This site posed a problem of mixed chemistry: acidic and basic side chains lay close together along a helix and its neighboring loops, beside a stretch offering hydrophobic side chains, histidines and backbone groups in need of hydrogen-bond partners. The target was a bacterial Immunity protein 52 domain-containing protein, possibly just one domain of it, and the binder was an antibody Fv. All structures and binding outcomes here came from computational prediction, not measurement.

Target sequence: MGPWSAVAKLLSEAVKIWRPLVATVDTQKYVRVFPDRPAVGWMIYLPTILTEHHVPEAHALIGVADEGNQQMGTIVVSVTDGAFSGTDPEHVRSANAIEVRLVDQDLLPRYIDL

Starting antibody: VH: EVQLVESGGGLVQPGGSLRLSCAASEFTIGDSSMSWVRQAPGKGLEWVSVIRRKSRTLYADSVKGRFTISRDNSKNTLYLQMNSLRAEDTGVYYCARQRQLRLDYWGQGTLVTVSS VL: DIQMTQSPSSLSASVGDRVTITCQASQDIGGSVNWYQQKPGKAPKLLIFDASNLQTGVPSRFSASGSGTDFTFTISSLQPEDIATYYCHQRYSYSDTFGQGTRLEIK

Predicted structure:
């Protein structure tokens, strides 16, 4: 189990408690693609069941289910080789590719719509 | 409230063409994925096509190569160009807005009849 | 293509009855299923998304469950306004498919 999986587990537990419309785990600022929407960063939770067909760029997709085993949504993980670094060009490229994919499919809400 | 109004349906012979329009109001059509879904008389719903925010398009196998989905953001209007029409294309055509992989608003539909 | 097979094709029930409709996917699709209601002469309306989540404004008598290949849609106490055709809809991949529909009538 790597450090990303421990962070994803913590995010999962928080999501089960607060039931947010979106949640992110960012460790550093970086240049994102769409300024009117939350950044993907290291990890983003969306309240939609997503598969590798929807987000093939994701390094991991983690389903979140409540105590009754009802599916709530998905954590999309941008990198799994260590903590996200906003100065690592491969990390930024991964996060931005996911961002573009999500916006293309109308899966990443605008701030104005939250 | 969101409204979608389809038009352009009618009677056409096999091999003919039609262009359907879907006028949207209360949201910007370029900010959402938009889909066409059809329903043959007395039959169920069949997904036809989707156009995504960046104008990527997907088609059901039954219409691929014959139908083209498009939109004009300046007119806030979605289109379906239907060529080489067949009798099995007969039905009511709905446009629908897709958000978070759900078809959350639908128009009332426009009837296409393909008959000799 | 992922095929969605609904059962039954049609159903008659009395007001107050519990109604159950099933949908079977041709492969494991997790919870990637939505349910739509289409009243006679009207456009479809989304009721349930992602297998079990109630769309805003939908009465609590509607529910659904399932994961994998077997999905269930339930009306706990049928009301006269629930006369409609109900469709399951897979959205697991890029190519969507609907079940063939279940026509529900009131006795």
């Amino acid at each position: 189990m790597g450090p990303w999986s421990a962070v994803a587990k913590l995010l999962s537990e928080a999501v089960k408690i607060w039931r947010p419309l979106v949640a992110t785990v960012d460790t550093q600022k970086y240049v994102r693609v769409f300024p009117d929407r939350p950044a993907v960063g290291w990890m983003i939770y969306l309240p939609t069941i997503l598969t590798e067909h929807h987000v093939p760029e994701a390094h991991a997709l983690i389903g979140v289910a409540d105590e009754g085993n009802q599916q709530m949504g998905t954590i999309v993980v941008s990198v799994t080789d260590g903590a996200f670094s906003g100065t690592d060009p491969e990390h930024v490229r991964s996060a931005n590719a996911i961002e573009v994919r999500l916006v293309d499919q109308d899966l990443l809400p605008r701030y104005i719509d939250l | 409230e969101v409204q979608l109004v389809e038009s352009g349906g009618g009677l056409v012979q096999p091999g003919g063409s039609l262009r359907l329009s879907c006028a949207a109001s209360e949201f910007t059509i370029g900010d959402s994925s938009m889909s066409w879904v059809r329903q043959a008389p007395g039959k169920g719903l069949e997904w036809v096509s989707v156009i995504r925010r960046k104008s990527r398009t997907l088609y059901a196998d039954s219409v691929k190569g014959r139908f083209t989905i498009s939109r004009d953001n300046s007119k806030n209007t979605l289109y379906l160009q239907m060529n080489s029409l067949r009798a099995e294309d007969t039905g009511v055509y709905y446009c629908a807005r897709q958000r978070q992989l759900r078809l959350d608003y639908w128009g009332q539909g426009t009837l296409v009849t393909v008959s000799s | 293509d992922i095929q969605m097979t609904q059962s039954p094709s049609s159903l008659s029930a009395s007001v107050g009855d519990r109604v159950t409709i099933t949908c079977q996917a041709s492969q494991d699709i997790g919870g990637s299923v939505n349910w739509y209601q289409q009243k006679p002469g009207k456009a479809p309306k989304l009721l349930i998304f992602d297998a079990s989540n109630l769309q805003t404004g939908v009465p609590s008598r509607f529910s659904a469950s399932g994961s994998g290949t077997d999905f269930t849609f339930t009306i706990s106490s049928l009301q006269p306004e629930d006369i409609a055709t109900y469709y399951c809809h897979q959205r697991y991949s890029y190519s969507d498919t609907f079940g063939q529909g279940t026509r529900l009538e009131i006795k």

Numbering runs sequentially along each chain, not by an antibody scheme. Each variant was compared with its parent, the best design up to that point.

## Variant 1: CDR-H2

Heavy-chain Lys54Leu replaced a lysine that lay against target Asp104 and hydrogen-bonded to it through the backbone. The variant outperformed the start in silico and became the parent. Leucine kept both interactions and also reached target Phe34, suggesting that hydrophobic contact was worth more here than a positive charge.

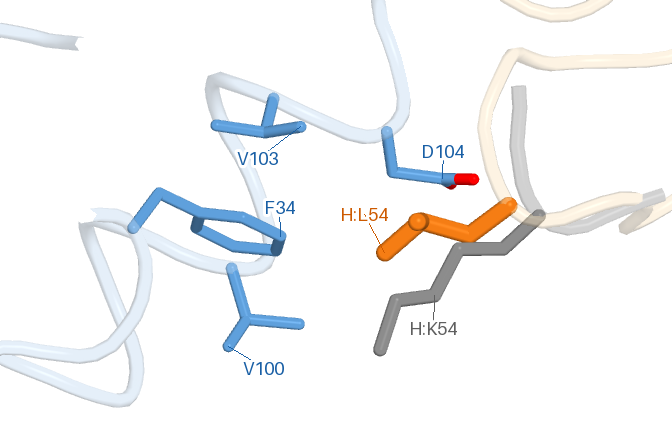
Heavy-chain Lys54Leu near target Phe34, Val100, Val103 and Asp104, with the old side chain gray, the new one orange and the target blue. Dashes in these pictures mark polar contacts in a single prediction; the text follows the consensus of the predictions, so the two can differ.

## Variant 2: CDR-H1, H2 and L3

Heavy-chain Ser32Ala + Arg53Glu were combined with light-chain Tyr92Trp. Ser32 had grazed target Asp106, Arg53 had rested on target Val103 and Asp104 with a backbone bond to the latter, and Tyr92 had contacted target Thr51, His53 and His54.

Binding was predicted to be impaired. Glu53 formed salt bridges with target Arg37 and Arg110, but sat near target Asp106 and gave up the arginine's contacts. Trp92 lost the tyrosine's backbone hydrogen bonds, and Ala32 made no steady contact. The new ion pairs apparently could not cover these losses.

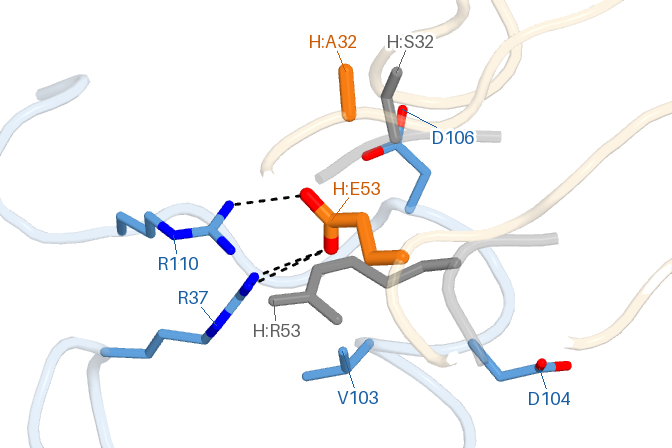
Heavy-chain Arg53Glu + Ser32Ala with target Arg37, Val103, Asp104, Asp106 and Arg110.

## Variant 3: CDR-L1

Light-chain Gly31Met added a side chain where glycine had only brushed target Ile49. It ranked lower. Methionine lay against target Ile49 and Gln71, so the contacts did not explain the drop; the loop may have needed glycine's small size or backbone freedom.

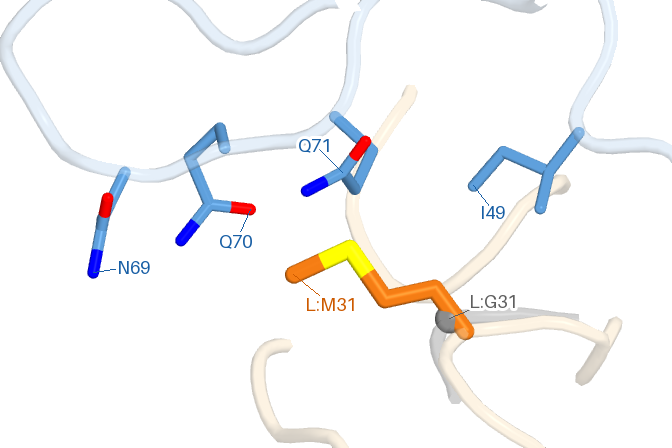
Light-chain Gly31Met with target Ile49, Asn69, Gln70 and Gln71.

## Variant 4: CDR-H3, L2 and L3

Heavy-chain Arg99Lys came with light-chain Asn53Arg + Tyr94Asp. Arg99 had touched target Asp106 while close to the like-charged target Arg110. Asn53 had skimmed target Gln70 and Gln71, and Tyr94 had leaned on target His53 and bonded to its backbone.

The variant was expected to be a stronger binder, and all three mutations were carried forward. The new contacts were faint: Lys99 with target Asp106, light-chain Arg53 with target Pro47 and Met72, and Asp94 with target His53 and Gln105. Less repulsion from target Arg110 may have helped, but hydrogen bonds and a salt bridge were also lost, leaving the gain largely unexplained.

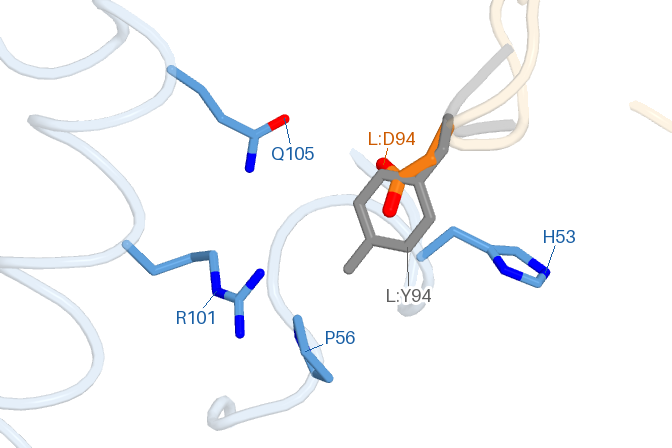
Light-chain Tyr94Asp with target His53, Pro56, Arg101 and Gln105.

## Variant 5: CDR-H2

Heavy-chain Leu54Ala shortened the side chain lying against target Phe34 and Asp104. This underperformed in silico. The backbone bond survived and heavy-chain Arg56 gained a salt bridge to target Asp104, but leucine's packing vanished, which probably accounted for the decline.

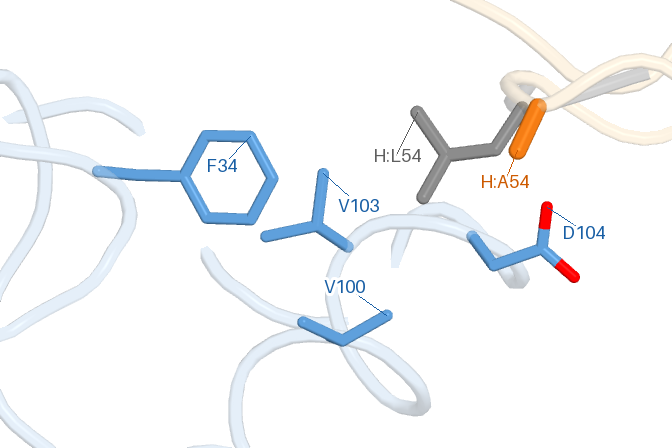
Heavy-chain Leu54Ala with target Phe34, Val100, Val103 and Asp104.

## Variant 6: CDR-H1, H2 and L3

Heavy-chain Asp31Trp + Arg56Trp joined light-chain Asp94Ser. Asp31 had paired with target Arg110, Arg56 had sat near target Arg101, and Asp94 had grazed target His53 and Gln105.

The model predicted a weaker binder. Trp56 settled against target Asp104, Trp31 found no steady partner, and Ser94 only skimmed target His53. Losing the ion pair with target Arg110 was a plausible cost, although heavy-chain Arg52 and Arg53 gained salt bridges of their own.

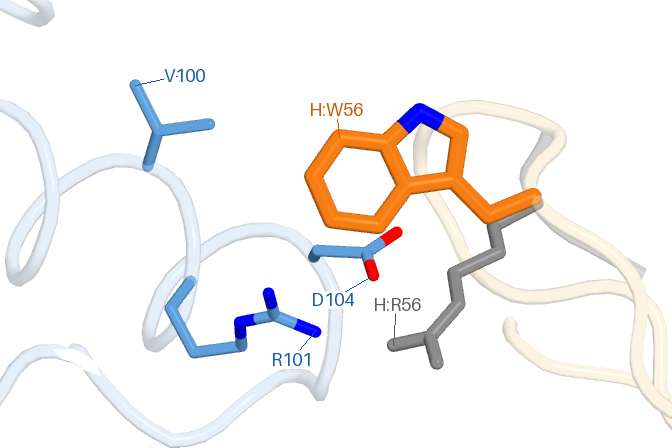
Heavy-chain Arg56Trp with target Val100, Arg101 and Asp104.

## Variant 7: CDR-H1, H2, L1 and L3

Heavy-chain Ser33Tyr + Arg53Tyr were paired with light-chain Gly31Leu + Tyr92Gln. Ser33 had lightly touched target Asp104 and Gln105, and Gly31 target Ile49. Arg53 and Tyr92 had made backbone bonds to target Asp104 and to target Thr51 and His54, respectively.

This variant ranked far lower, and the model could not place it reliably. Enlarging two small residues while replacing two anchors may have disrupted both sides of the interface.

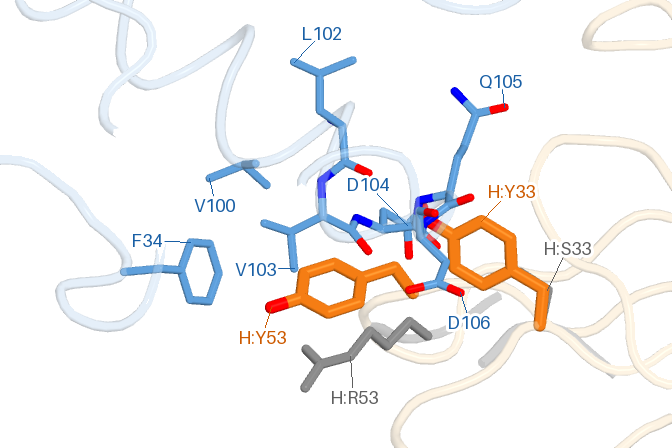
Heavy-chain Arg53Tyr + Ser33Tyr laid onto the parent's pose, with target Phe34, Val100 and Leu102 through Asp106.

## Variant 8: CDR-H1, L1 and L2

Heavy-chain Ser33Thr accompanied light-chain Ser32Pro + Asp50Asn + Ala51Val. Ser33 had skimmed target Asp104 and Gln105, and Ser32 target Ile49 and Thr51. Asp50 had lain against target Ile49 and bonded to its backbone, while Ala51 had no steady partner.

The combination underperformed in silico. Pro32, Asn50 and Val51 all pressed on target Ile49, Asn50 added a bond to the target Met72 backbone, and Thr33 stayed peripheral. Light-chain Tyr92 lost its bond to target Thr51, so the extra bulk may have shifted the fit, though the cause was unclear.

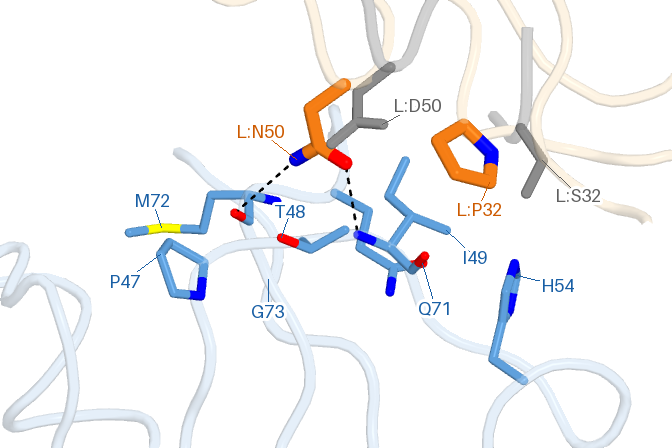
Light-chain Asp50Asn + Ser32Pro with target Pro47, Thr48, Ile49, His54, Gln71, Met72 and Gly73.

## Variant 9: CDR-H3, L1 and L3

Heavy-chain Gln100Thr came with light-chain Gly30Glu + Ser32Ala + Ser93Asn. Gly30 had no steady contact, and the others had only grazed the target: Gln100 at Thr48, Asp106 and Leu107, Ser32 at Ile49 and Thr51, and Ser93 at His53 and His54.

The set was predicted to improve binding and became the parent. Thr100 packed against target Thr48 and Asn93 against target His53, while Glu30 and Ala32 made light contact around target Ile49. Light-chain Asp50 and Arg91 gained hydrogen bonds to target Thr48, and heavy-chain Arg56 regained its salt bridge with target Asp104. Closer seating around target Thr48 was a likely reason, though no single mutation could be credited.

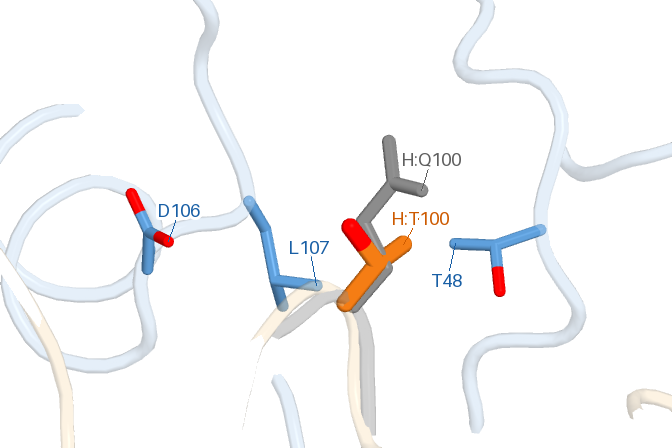
Heavy-chain Gln100Thr with target Thr48, Asp106 and Leu107.

## Variant 10: CDR-H2, L2 and L3

Heavy-chain Leu54Phe was combined with light-chain Asp50Thr + Arg91Asn. Leu54 had rested on target Asp104, while Asp50 and Arg91 had both hydrogen-bonded to target Thr48 and the target Ile49 backbone.

The result ranked lower. Phe54 spread across target Phe34, Val100, Val103 and Asp104, but Thr50 and Asn91 lost the bonds to target Thr48 and Ile49. That loss probably outweighed any benefit from the ring, which was never tested alone.

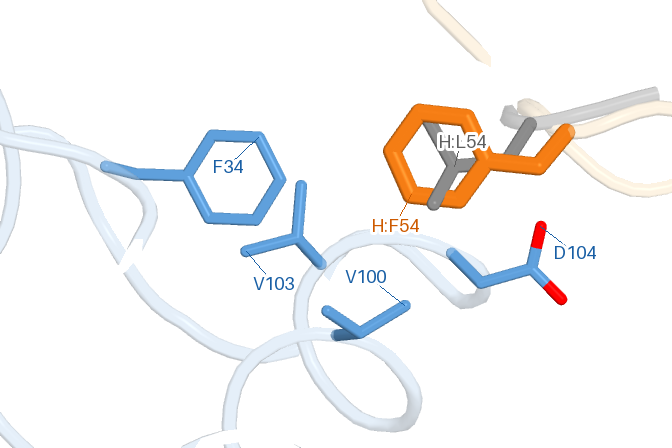
Heavy-chain Leu54Phe with target Phe34, Val100, Val103 and Asp104.

## Variant 11: CDR-H1

Heavy-chain Thr28Ser altered a residue with no steady target contact. Predicted binding was essentially unchanged, and the parent stayed. Serine also made no contact, so the missing methyl group presumably mattered little.

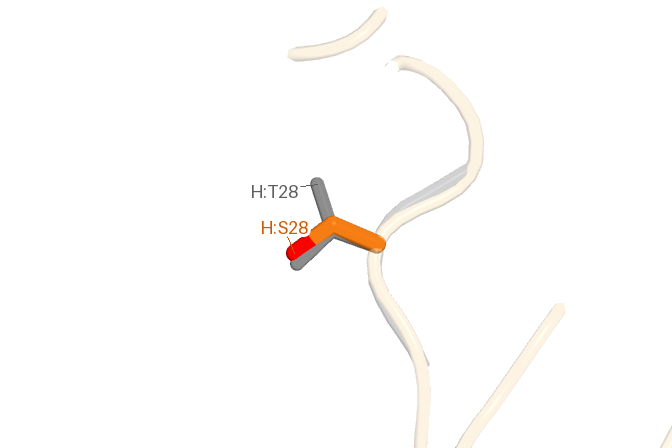
Heavy-chain Thr28Ser, with no target residue close enough to draw.

## Variant 12: CDR-H1 and L3

Heavy-chain Ser33Glu joined light-chain Arg91Asn + Asn93Ser. Ser33 had brushed target Asp104 and Gln105, Arg91 had bonded to target Thr48, Ile49 and His54, and Asn93 had touched target His53.

A much weaker binder was expected. Ser93 still met target His53, but Asn91 kept only the backbone bond to target His54, and light-chain Asp50 lost its bond to target Ile49. Glu33 lay against target Gln105. Asparagine was probably too short to replace arginine, and a carboxylate near target Asp104 may have added repulsion.

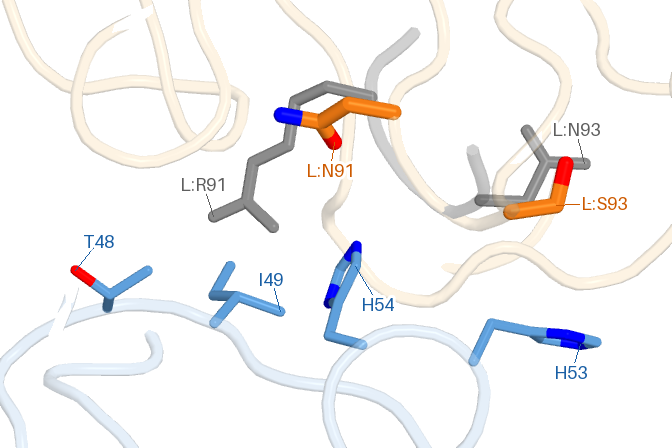
Light-chain Arg91Asn + Asn93Ser with target Thr48, Ile49, His53 and His54.

## Variant 13: CDR-H2 and L3

Heavy-chain Arg52Pro came with light-chain Arg91Ile + Tyr92Thr + Asp94Gln. Arg52 had lain across target Asp104 and Gln105, Arg91 and Tyr92 had gripped the target loop between Thr48 and His54, and Asp94 had grazed target His53 and Gln105.

It underperformed by a wide margin in silico. Of the target's residues, Pro52 kept only Asp104, Ile91 only His54 and Thr92 only His53, while Gln94 lost contact. Heavy-chain Arg53 also lost its backbone bond to target Asp104, so both ends of the interface probably loosened.

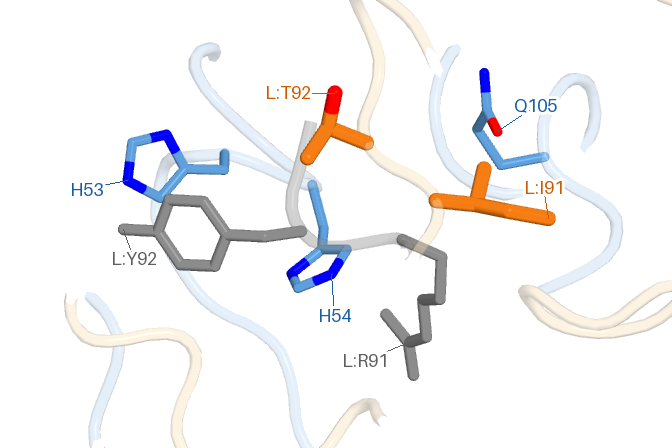
Light-chain Tyr92Thr + Arg91Ile with target His53, His54 and Gln105, the parent laid onto the new pose.

## Variant 14: CDR-L2

Light-chain Gln55His changed a residue that had no lasting contact with the target. It ranked about level with the parent and was not adopted. Histidine likewise stayed clear, consistent with a position outside the interface.

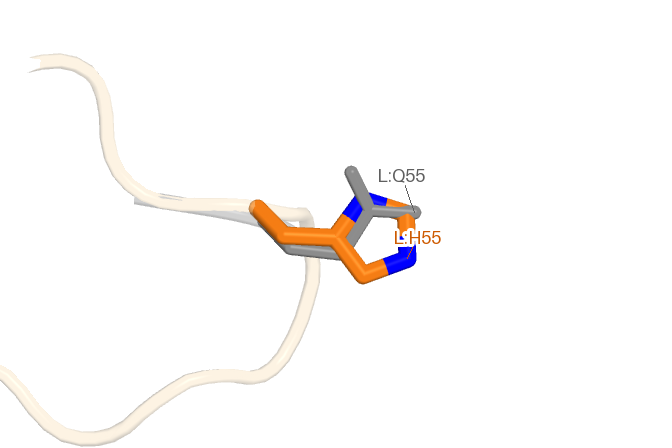
Light-chain Gln55His, with no target residue near enough to show.

## Variant 15: CDR-L1, L2 and L3

Light-chain Gly31Ser + Asp50Asn + Tyr92His replaced the glycine beside target Ile49, the aspartate bonded to target Thr48 and Ile49, and the tyrosine against target Thr51, His53 and His54.

The mutations were predicted to impair binding severely, and no dependable binding mode emerged. All three residues had faced the same target loop, so their effects may have compounded.

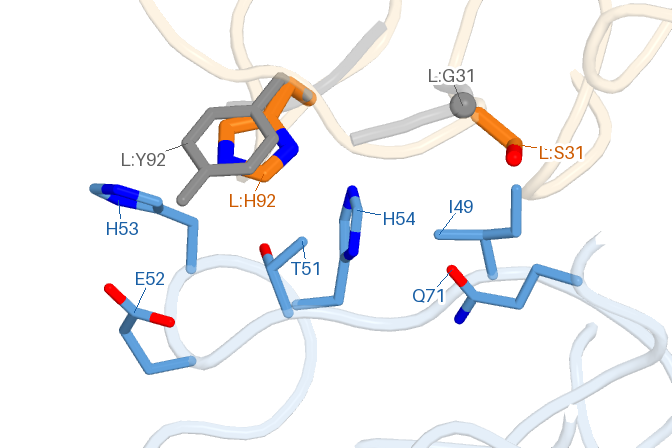
Light-chain Tyr92His + Gly31Ser laid onto the parent's pose, with target Ile49, Thr51 through His54, and Gln71.

## Variant 16: CDR-L1

Light-chain Glu30Thr removed a charge that had skimmed target Ile49, Thr51 and Gln71. The ranking hardly moved, and the parent was retained. Threonine just brushed target Ile49, suggesting that glutamate's charge was dispensable.

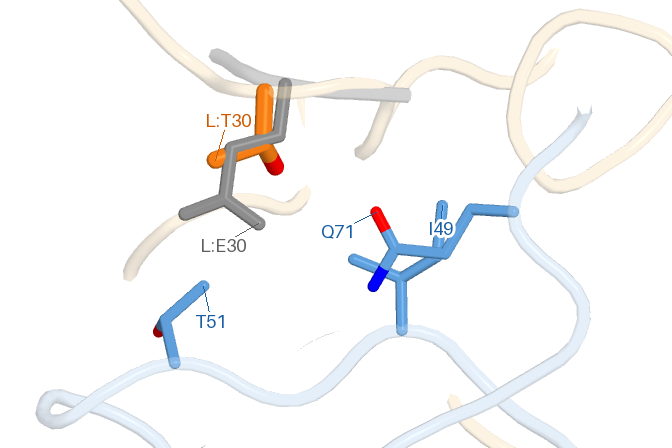
Light-chain Glu30Thr with target Ile49, Thr51 and Gln71.

## What the predictions favored

Variant 9 was the best overall, ranking far higher than the start with a confidently modelled interface. It carried heavy-chain Lys54Leu + Arg99Lys + Gln100Thr and light-chain Gly30Glu + Ser32Ala + Asn53Arg + Ser93Asn + Tyr94Asp.

Final antibody: VH: EVQLVESGGGLVQPGGSLRLSCAASEFTIGDSSMSWVRQAPGKGLEWVSVIRRLSRTLYADSVKGRFTISRDNSKNTLYLQMNSLRAEDTGVYYCARQKTLRLDYWGQGTLVTVSS VL: DIQMTQSPSSLSASVGDRVTITCQASQDIEGAVNWYQQKPGKAPKLLIFDASRLQTGVPSRFSASGSGTDFTFTISSLQPEDIATYYCHQRYNDSDTFGQGTRLEIK

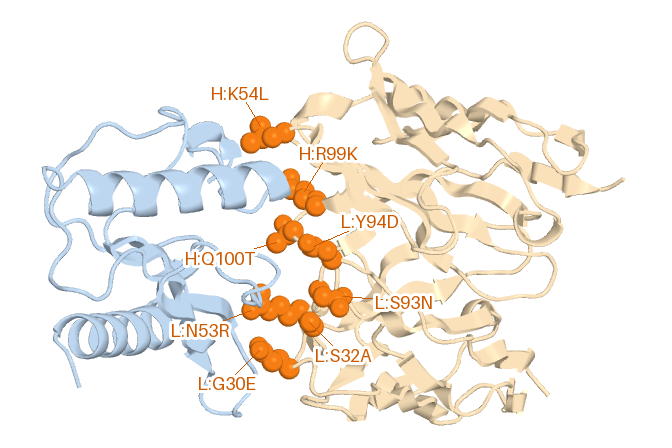
The final complex, with the target pale blue, the binder pale orange and side chains differing from the start as orange spheres.

The predictions favored holding two regions. Around target Asp104, heavy-chain Arg52, Arg53 and Arg56 supplied packing, a backbone bond and a salt bridge, while heavy-chain position 54 preferred a sizeable hydrophobe, leucine, to lysine or alanine.

Along the target loop from Pro47 to His54, the model favored polar side chains that could also pack: light-chain Asp50 and Arg91 at target Thr48 and Ile49, and light-chain Tyr92 and Asn93 at target His53. Light-chain Ser52 and Arg53 added hydrogen bonds around target Gln70 and Met72, and heavy-chain Thr100 and Leu101 covered target Thr48, His54 and Leu107.

The changes to avoid were adding a side chain at light-chain Gly31 and, on evidence from combined mutations only, replacing light-chain Asp50, Arg91 or Tyr92, or heavy-chain Ser33 or Arg53. Extra packing or salt bridges generally did not raise predicted binding when they came at the expense of the hydrogen bonds already holding these two regions.